Nanobody changes against the bacterial UPF0102 protein H7097_01055

A tyrosine in one strand of UPF0102 protein H7097_01055 offers a binder both an aromatic ring and backbone groups free to hydrogen bond. Beside this strand lie an arginine-bearing loop and a partly hydrophobic helix. The binder here is a nanobody, numbered sequentially along its chain, as is the target. All structures and shifts in binding are computed by a model that assesses predicted interfaces, and none is measured.

Target: MTTFTIGRQAEKVAAEYLRAKGYEILEQNYRTRFCEIDIIARKNKFLYFTEVKYRRSDAQGGGLEYITSKKLKQMAFAANTWLQERPAPRGYYLAAIEVGGSAFTVRNFIESLTI

Starting nanobody: QVQLQESGGGLVQAGGSLRLSCAASGSSLSLKSVGWYRQAPGKEREFVAGIKLLDYTNYADSVKGRFTISRDNAKNTVYLQMNSLKPEDTAVYYCAVLRLVGGNLKELDDDDYAYWGQGTQVTVSS

At the start, the binder's CDR3 pairs its backbone with target Pro89, Arg90 and Tyr92, while CDR1 and CDR2 meet the helix spanning target Ser69 to Asn80. Each variant changes the running best, initially this starting design, and is compared with it.

Variant 1. Q: What follows from Arg99Thr, Gly102Leu and Leu108Phe, all in CDR3? A: A large predicted loss, so the starting design stays. Binder Arg99 originally bonds through backbone to target Ser112 and rests against Ile115, binder Gly102 pairs with the backbone of target Tyr92, and binder Leu108 grazes target Arg90. The variant cannot be placed reliably on the target, leaving no new contacts to interpret and no single change to blame.

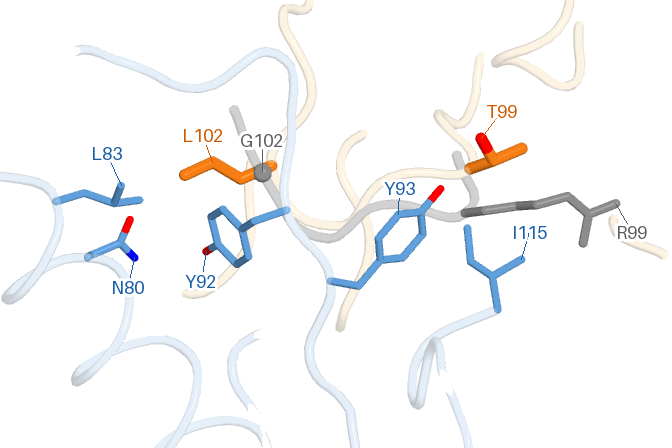
Arg99Thr and Gly102Leu near target Tyr92, Tyr93 and Ile115, with old side chains gray, new ones orange and target residues blue. Each close-up shows one of several predicted models, with close polar atoms joined by dashes; the discussion ignores those that don't recur across predictions.

Variant 2. Q: How do Leu100Pro, Asn104Asp and Asp112Glu in CDR3 fare? A: They are predicted to improve binding, and all join the running best. Binder Pro100 sits against target Phe46, Gly91 and Tyr93, as leucine does. Binder Asp104 keeps the backbone bond to target Pro89 but not to Arg90. Binder position 112 leaves target Phe46, which binder Tyr113 now meets. Proline may stiffen the loop while still covering the aromatic patch, though its contribution is not isolated.

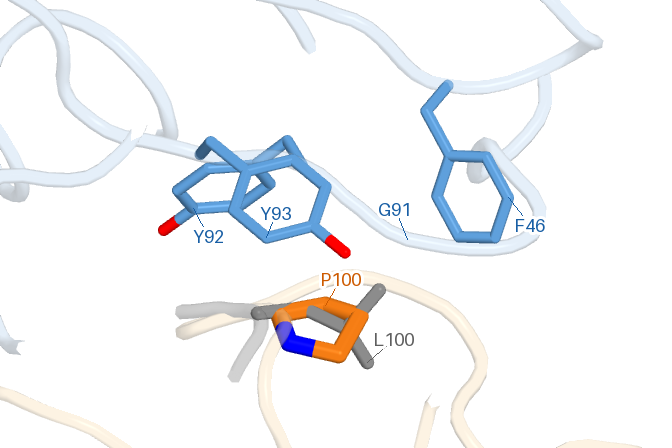
Leu100Pro beside target Phe46, Gly91 and Tyr93.

Variant 3. Q: What happens with Val101Ala and Gly102Ile in CDR3? A: Predicted binding is about level, and neither is kept. Both positions retain their backbone bonds to target Tyr92. Binder Ala101 still touches target Tyr92 and Leu94 but falls short of Thr114, while binder Ile102 adds contact with target Tyr92. Other contacts come and go across the interface. Backbone pairing needs no particular side chain, which may explain why this combination is tolerated.

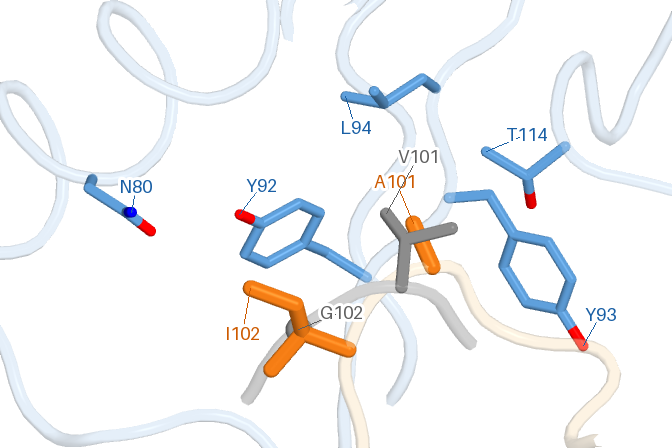
Val101Ala and Gly102Ile with target Tyr92, Leu94 and Thr114.

Variant 4. Q: What comes of Leu54Trp in CDR2 with Leu108Gln and Tyr113Leu in CDR3? A: The set is predicted to impair binding sharply and is discarded. Binder Leu54 lies across target Lys73, Ala76 and Phe77, whereas tryptophan reaches only Phe77, and binder Leu53 and Tyr56 also lose helix contacts. Binder Gln108 gives up leucine's hold on target Phe46 and Arg90, although binder Leu113 still meets target Phe46. The bulky indole may displace CDR2, but lost hydrophobic contact at 108 could also matter.

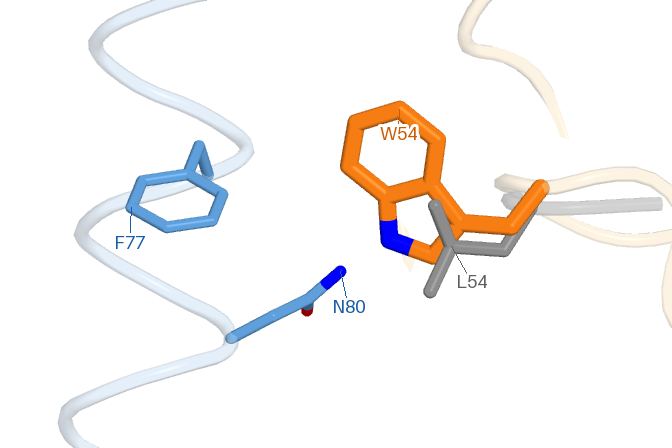
Leu54Trp near target Phe77 and Asn80, with the old binder laid onto the new pose.

Variant 5. Q: What is the effect of Leu54Val in CDR2 with Leu105Tyr and Glu107Trp in CDR3? A: Little changes in predicted binding, so the running best stands. The shorter binder Val54 keeps target Lys73 and Ala76 but misses Phe77. Binder Tyr105 only brushes target Arg90, losing leucine's backbone bond, while binder Trp107 preserves glutamate's backbone bond to that arginine. In this combination, neither the Phe77 contact nor a negative charge at 107 appears essential.

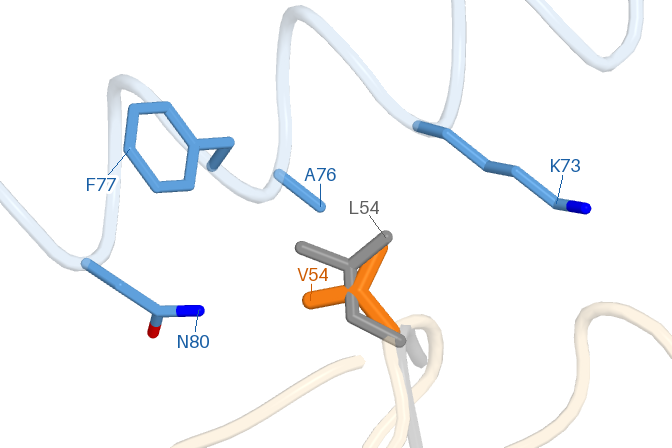
Leu54Val facing target Lys73, Ala76 and Phe77.

Variant 6. Q: What does Pro100Val do alone in CDR3? A: It brings a large predicted loss, and proline stays. Binder Pro100 covers target Phe46, Gly91 and Tyr93, but with valine the model finds no dependable arrangement of the complex. Leucine also fits here, so hydrophobicity alone seems insufficient. Valine branches right beside the backbone, which may suit the loop's shape poorly.

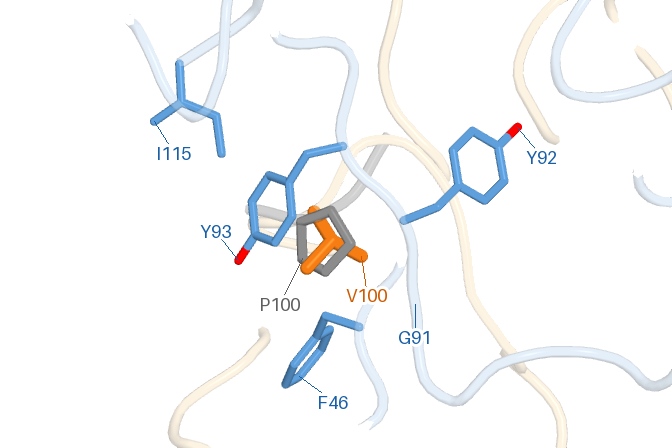
Pro100Val near target Phe46, Gly91 and Tyr93.

Variant 7. Q: What does Glu107Asp do alone in CDR3? A: It gives a predicted gain and enters the running best. Binder residue 107 makes a backbone hydrogen bond to target Arg90 both before and after. Aspartate carries the same charge on a side chain one carbon shorter, and the contacts do not explain its advantage.

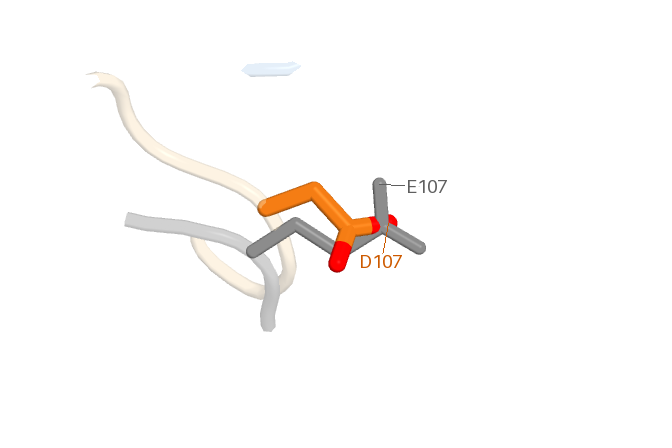
Glu107Asp, with no target residue near enough to draw.

Variant 8. Q: How do Leu31Val in CDR1, Leu54Asp in CDR2 and Asp109Ser in CDR3 fare? A: They are predicted to impair binding greatly, and none is kept. Binder Val31 retains target Ser69 and adds Leu72, and binder position 109 stays at the fringe of target Arg90. Binder Asp54, however, loses leucine's contacts with target Lys73, Ala76 and Phe77, and binder Asp104 and Leu105 lose backbone bonds to the target loop. A carboxylate is costly to bury against nonpolar surface, making it a plausible but unproven cause.

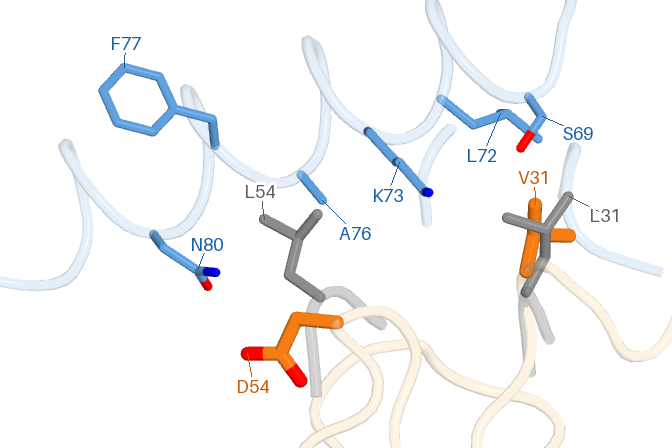
Leu31Val and Leu54Asp along target Ser69, Leu72, Lys73, Ala76 and Phe77.

Variant 9. Q: What follows from Tyr56Asn in CDR2 and Ala114Asp in CDR3? A: The pair is predicted to improve binding, and both are carried forward. Binder Asn56 only skims target Asn80, where tyrosine rests firmly, and binder Asp114 loses alanine's faint contact with target Ile115. Elsewhere, binder Leu31 and Leu53 gain target Lys73, while binder Val101 lets go of target Thr114. The nanobody may settle better against the helix, although neither change can be credited alone.

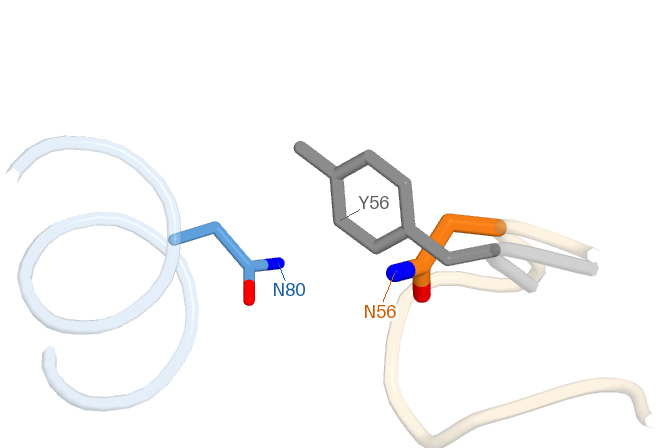
Tyr56Asn beside target Asn80.

Variant 10. Q: What comes of Ser28Thr in CDR1 and Lys106Arg in CDR3? A: No clear shift is predicted, and the running best is unchanged. Binder position 28 stays off the target, and binder Arg106 loses lysine's glancing contact with target Arg90. Binder Asp104 gains a backbone bond to that arginine, without evident benefit. Both changes are conservative and peripheral, which probably explains the result.

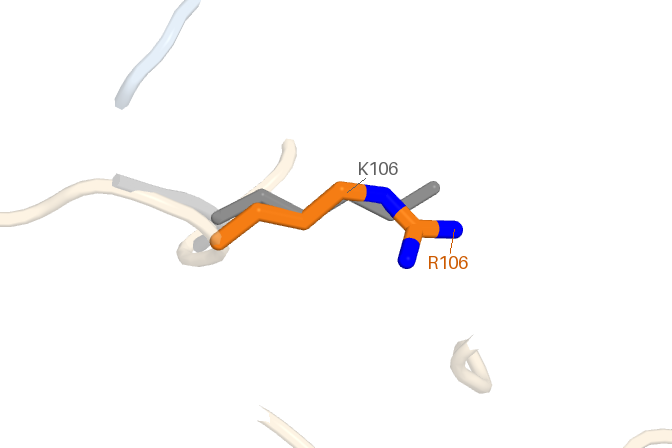
Lys106Arg, with no target residue within drawing range.

Variant 11. Q: What happens with Leu53Ile in CDR2 and Gly103Ala in CDR3? A: The predicted loss is large, and both are set aside. Binder Leu53 contacts target Leu72, Lys73 and Ala76, while isoleucine keeps only Ala76. Binder Gly103 lightly skirts target Pro89 through Tyr92, and alanine drifts from Pro89. Backbone bonds from binder Asp104 to target Pro89 and binder Leu105 to target Arg90 disappear, although binder Asp104 and Glu112 form new links to that arginine. The loop may need glycine's flexibility or small size.

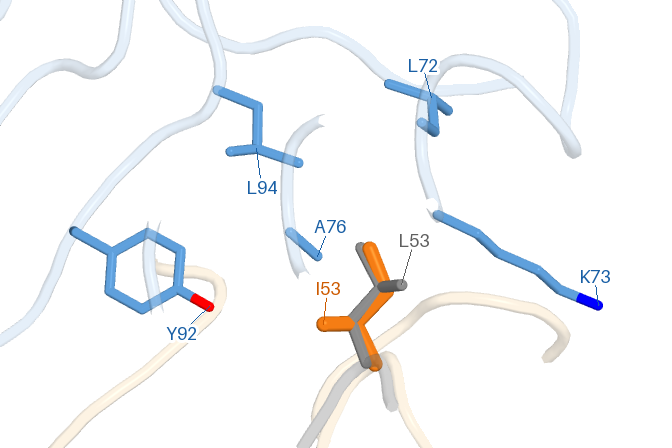
Leu53Ile near target Leu72, Lys73 and Ala76.

Variant 12. Q: What does Leu53Ile do by itself in CDR2? A: It is about neutral for predicted binding and is not adopted. Binder Ile53 again keeps target Ala76 while losing Leu72 and Lys73. Because that sacrifice costs little, the loss in variant 11 points to Gly103Ala, alone or in combination with Leu53Ile.

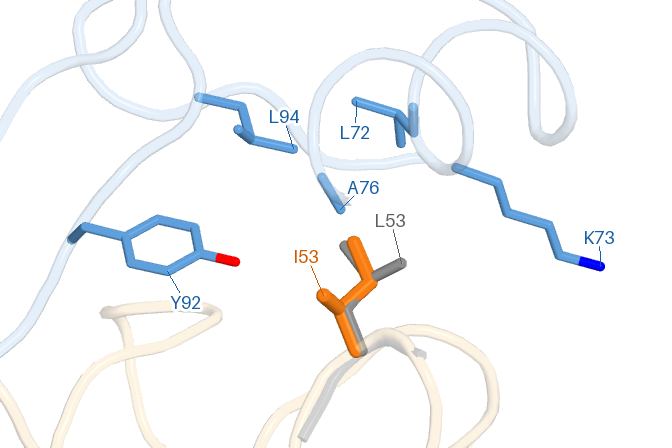
Leu53Ile facing target Leu72, Lys73 and Ala76.

Variant 13. Q: What is the effect of Gly103Tyr and Glu112Gln in CDR3? A: They are predicted to impair binding severely, so the running best holds. Binder Gln112 touches target Phe46, as glutamate does in the running best. Binder Tyr103 replaces glycine's light contacts with firmer ones to target Leu83, Ala88 and Pro89. Yet binder Asp104 and Leu105 again lose their backbone bonds, and binder Leu108 leaves target Arg90. The parallel with alanine suggests that a side chain at 103 disturbs the neighboring backbone pairing.

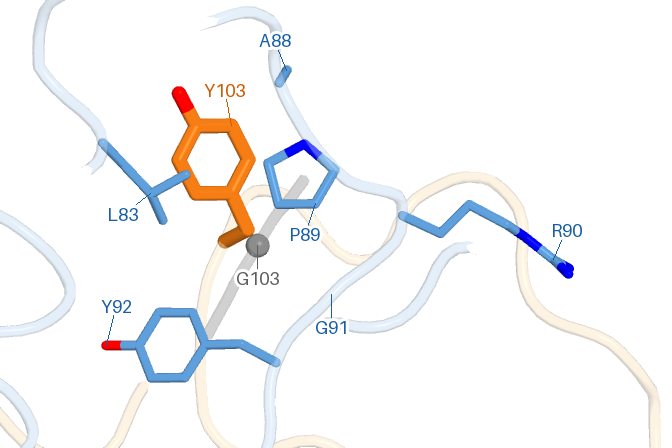
Gly103Tyr among target Leu83, Ala88, Pro89 and Arg90.

Variant 14. Q: How do Asn56Asp in CDR2 and Arg99Gly in CDR3 fare? A: Predicted binding hardly moves, and neither is retained. Binder Asp56 turns a faint contact with target Asn80 into a hydrogen bond. Binder Gly99 lacks the side chain that arginine lays against target Tyr93, and merely brushes Tyr93 and Ser112. The effects may cancel, or both may be small.

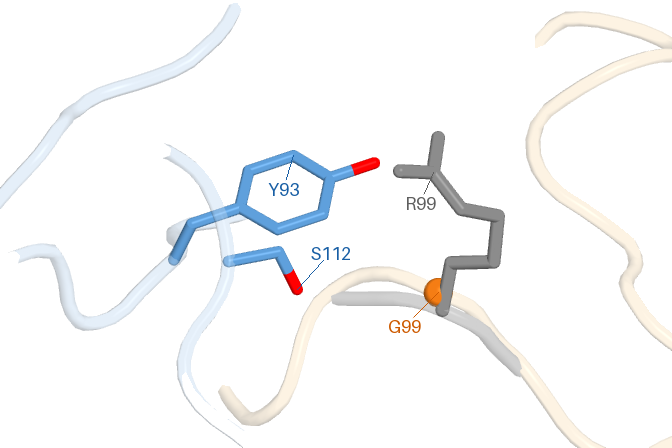
Arg99Gly near target Tyr93 and Ser112.

Variant 15. Q: What does Ser28Thr do by itself in CDR1? A: Binding is predicted to stay much the same, and serine remains. Neither serine nor threonine at binder position 28 holds a lasting contact with the target, so the added methyl group presumably has nothing to engage.

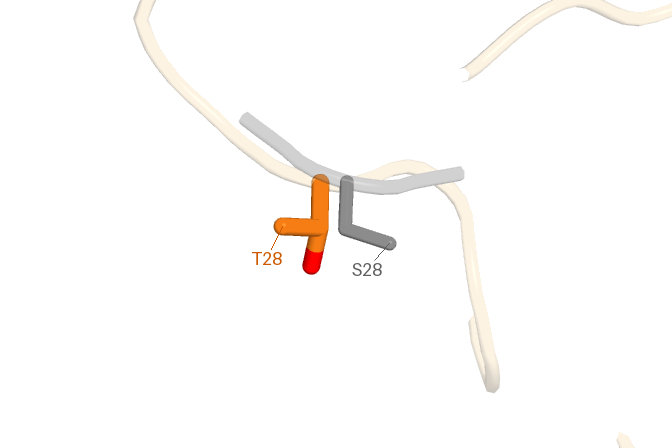
Ser28Thr, with no target residue close enough to show.

Variant 16. Q: What follows from Leu54Ile in CDR2 and Gly102Ser in CDR3? A: A large predicted loss results, and both are dropped. Binder Ile54 keeps target Lys73 and Ala76 but loses Phe77. Binder Ser102 preserves the backbone bond to target Tyr92 and adds contact with it. Binder Leu53 slips from target Lys73, and binder Leu108 from target Arg90. Val54 and Ile102 show similar contacts in neutral variants, so the contacts do not readily explain this loss.

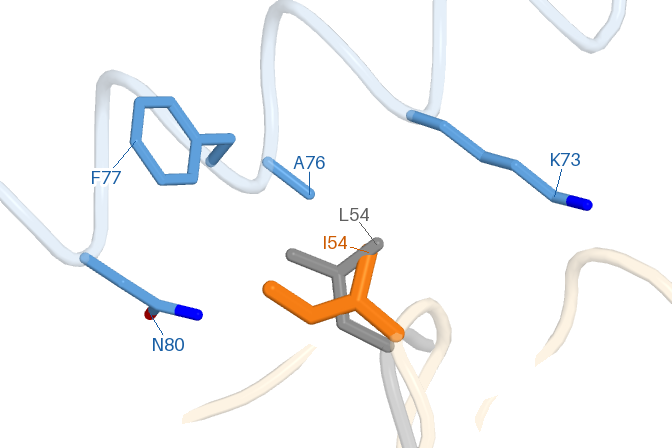
Leu54Ile beside target Lys73, Ala76 and Phe77.

The overall best is variant 9, carrying Tyr56Asn, Leu100Pro, Asn104Asp, Glu107Asp, Asp112Glu and Ala114Asp. It shows a large predicted gain over the start, with a confidently modelled interface.

Final nanobody: QVQLQESGGGLVQAGGSLRLSCAASGSSLSLKSVGWYRQAPGKEREFVAGIKLLDNTNYADSVKGRFTISRDNAKNTVYLQMNSLKPEDTAVYYCAVLRPVGGDLKDLDDDEYDYWGQGTQVTVSS

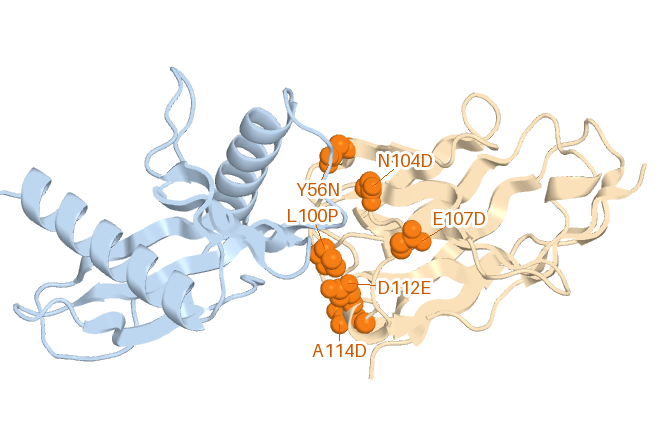
The whole final complex, with the target pale blue, the binder pale orange and side chains that differ from the start as orange spheres.

For this target, the predictions favor a CDR3 that preserves backbone pairing: binder Val101 and Gly102 with target Tyr92, binder Asp104 with target Pro89, and binder Leu105 with target Arg90. They favor proline at binder position 100 against target Phe46, Gly91 and Tyr93, glycine at 103, and aspartate over glutamate at 107. Around target Arg90, the best design also uses the nonpolar binder Leu108 and a salt bridge from binder Asp109. Along the target helix from Ser69 to Phe77, the favored side chains are aliphatic, with leucines at binder positions 31, 53 and 54, while a small polar residue suffices at 56.

The clearest things to avoid are valine at binder position 100 and, on less direct evidence, a side chain at 103. Tryptophan, aspartate and isoleucine at 54 each appear only alongside other changes, but always in large predicted losses, so leucine is the safer choice there.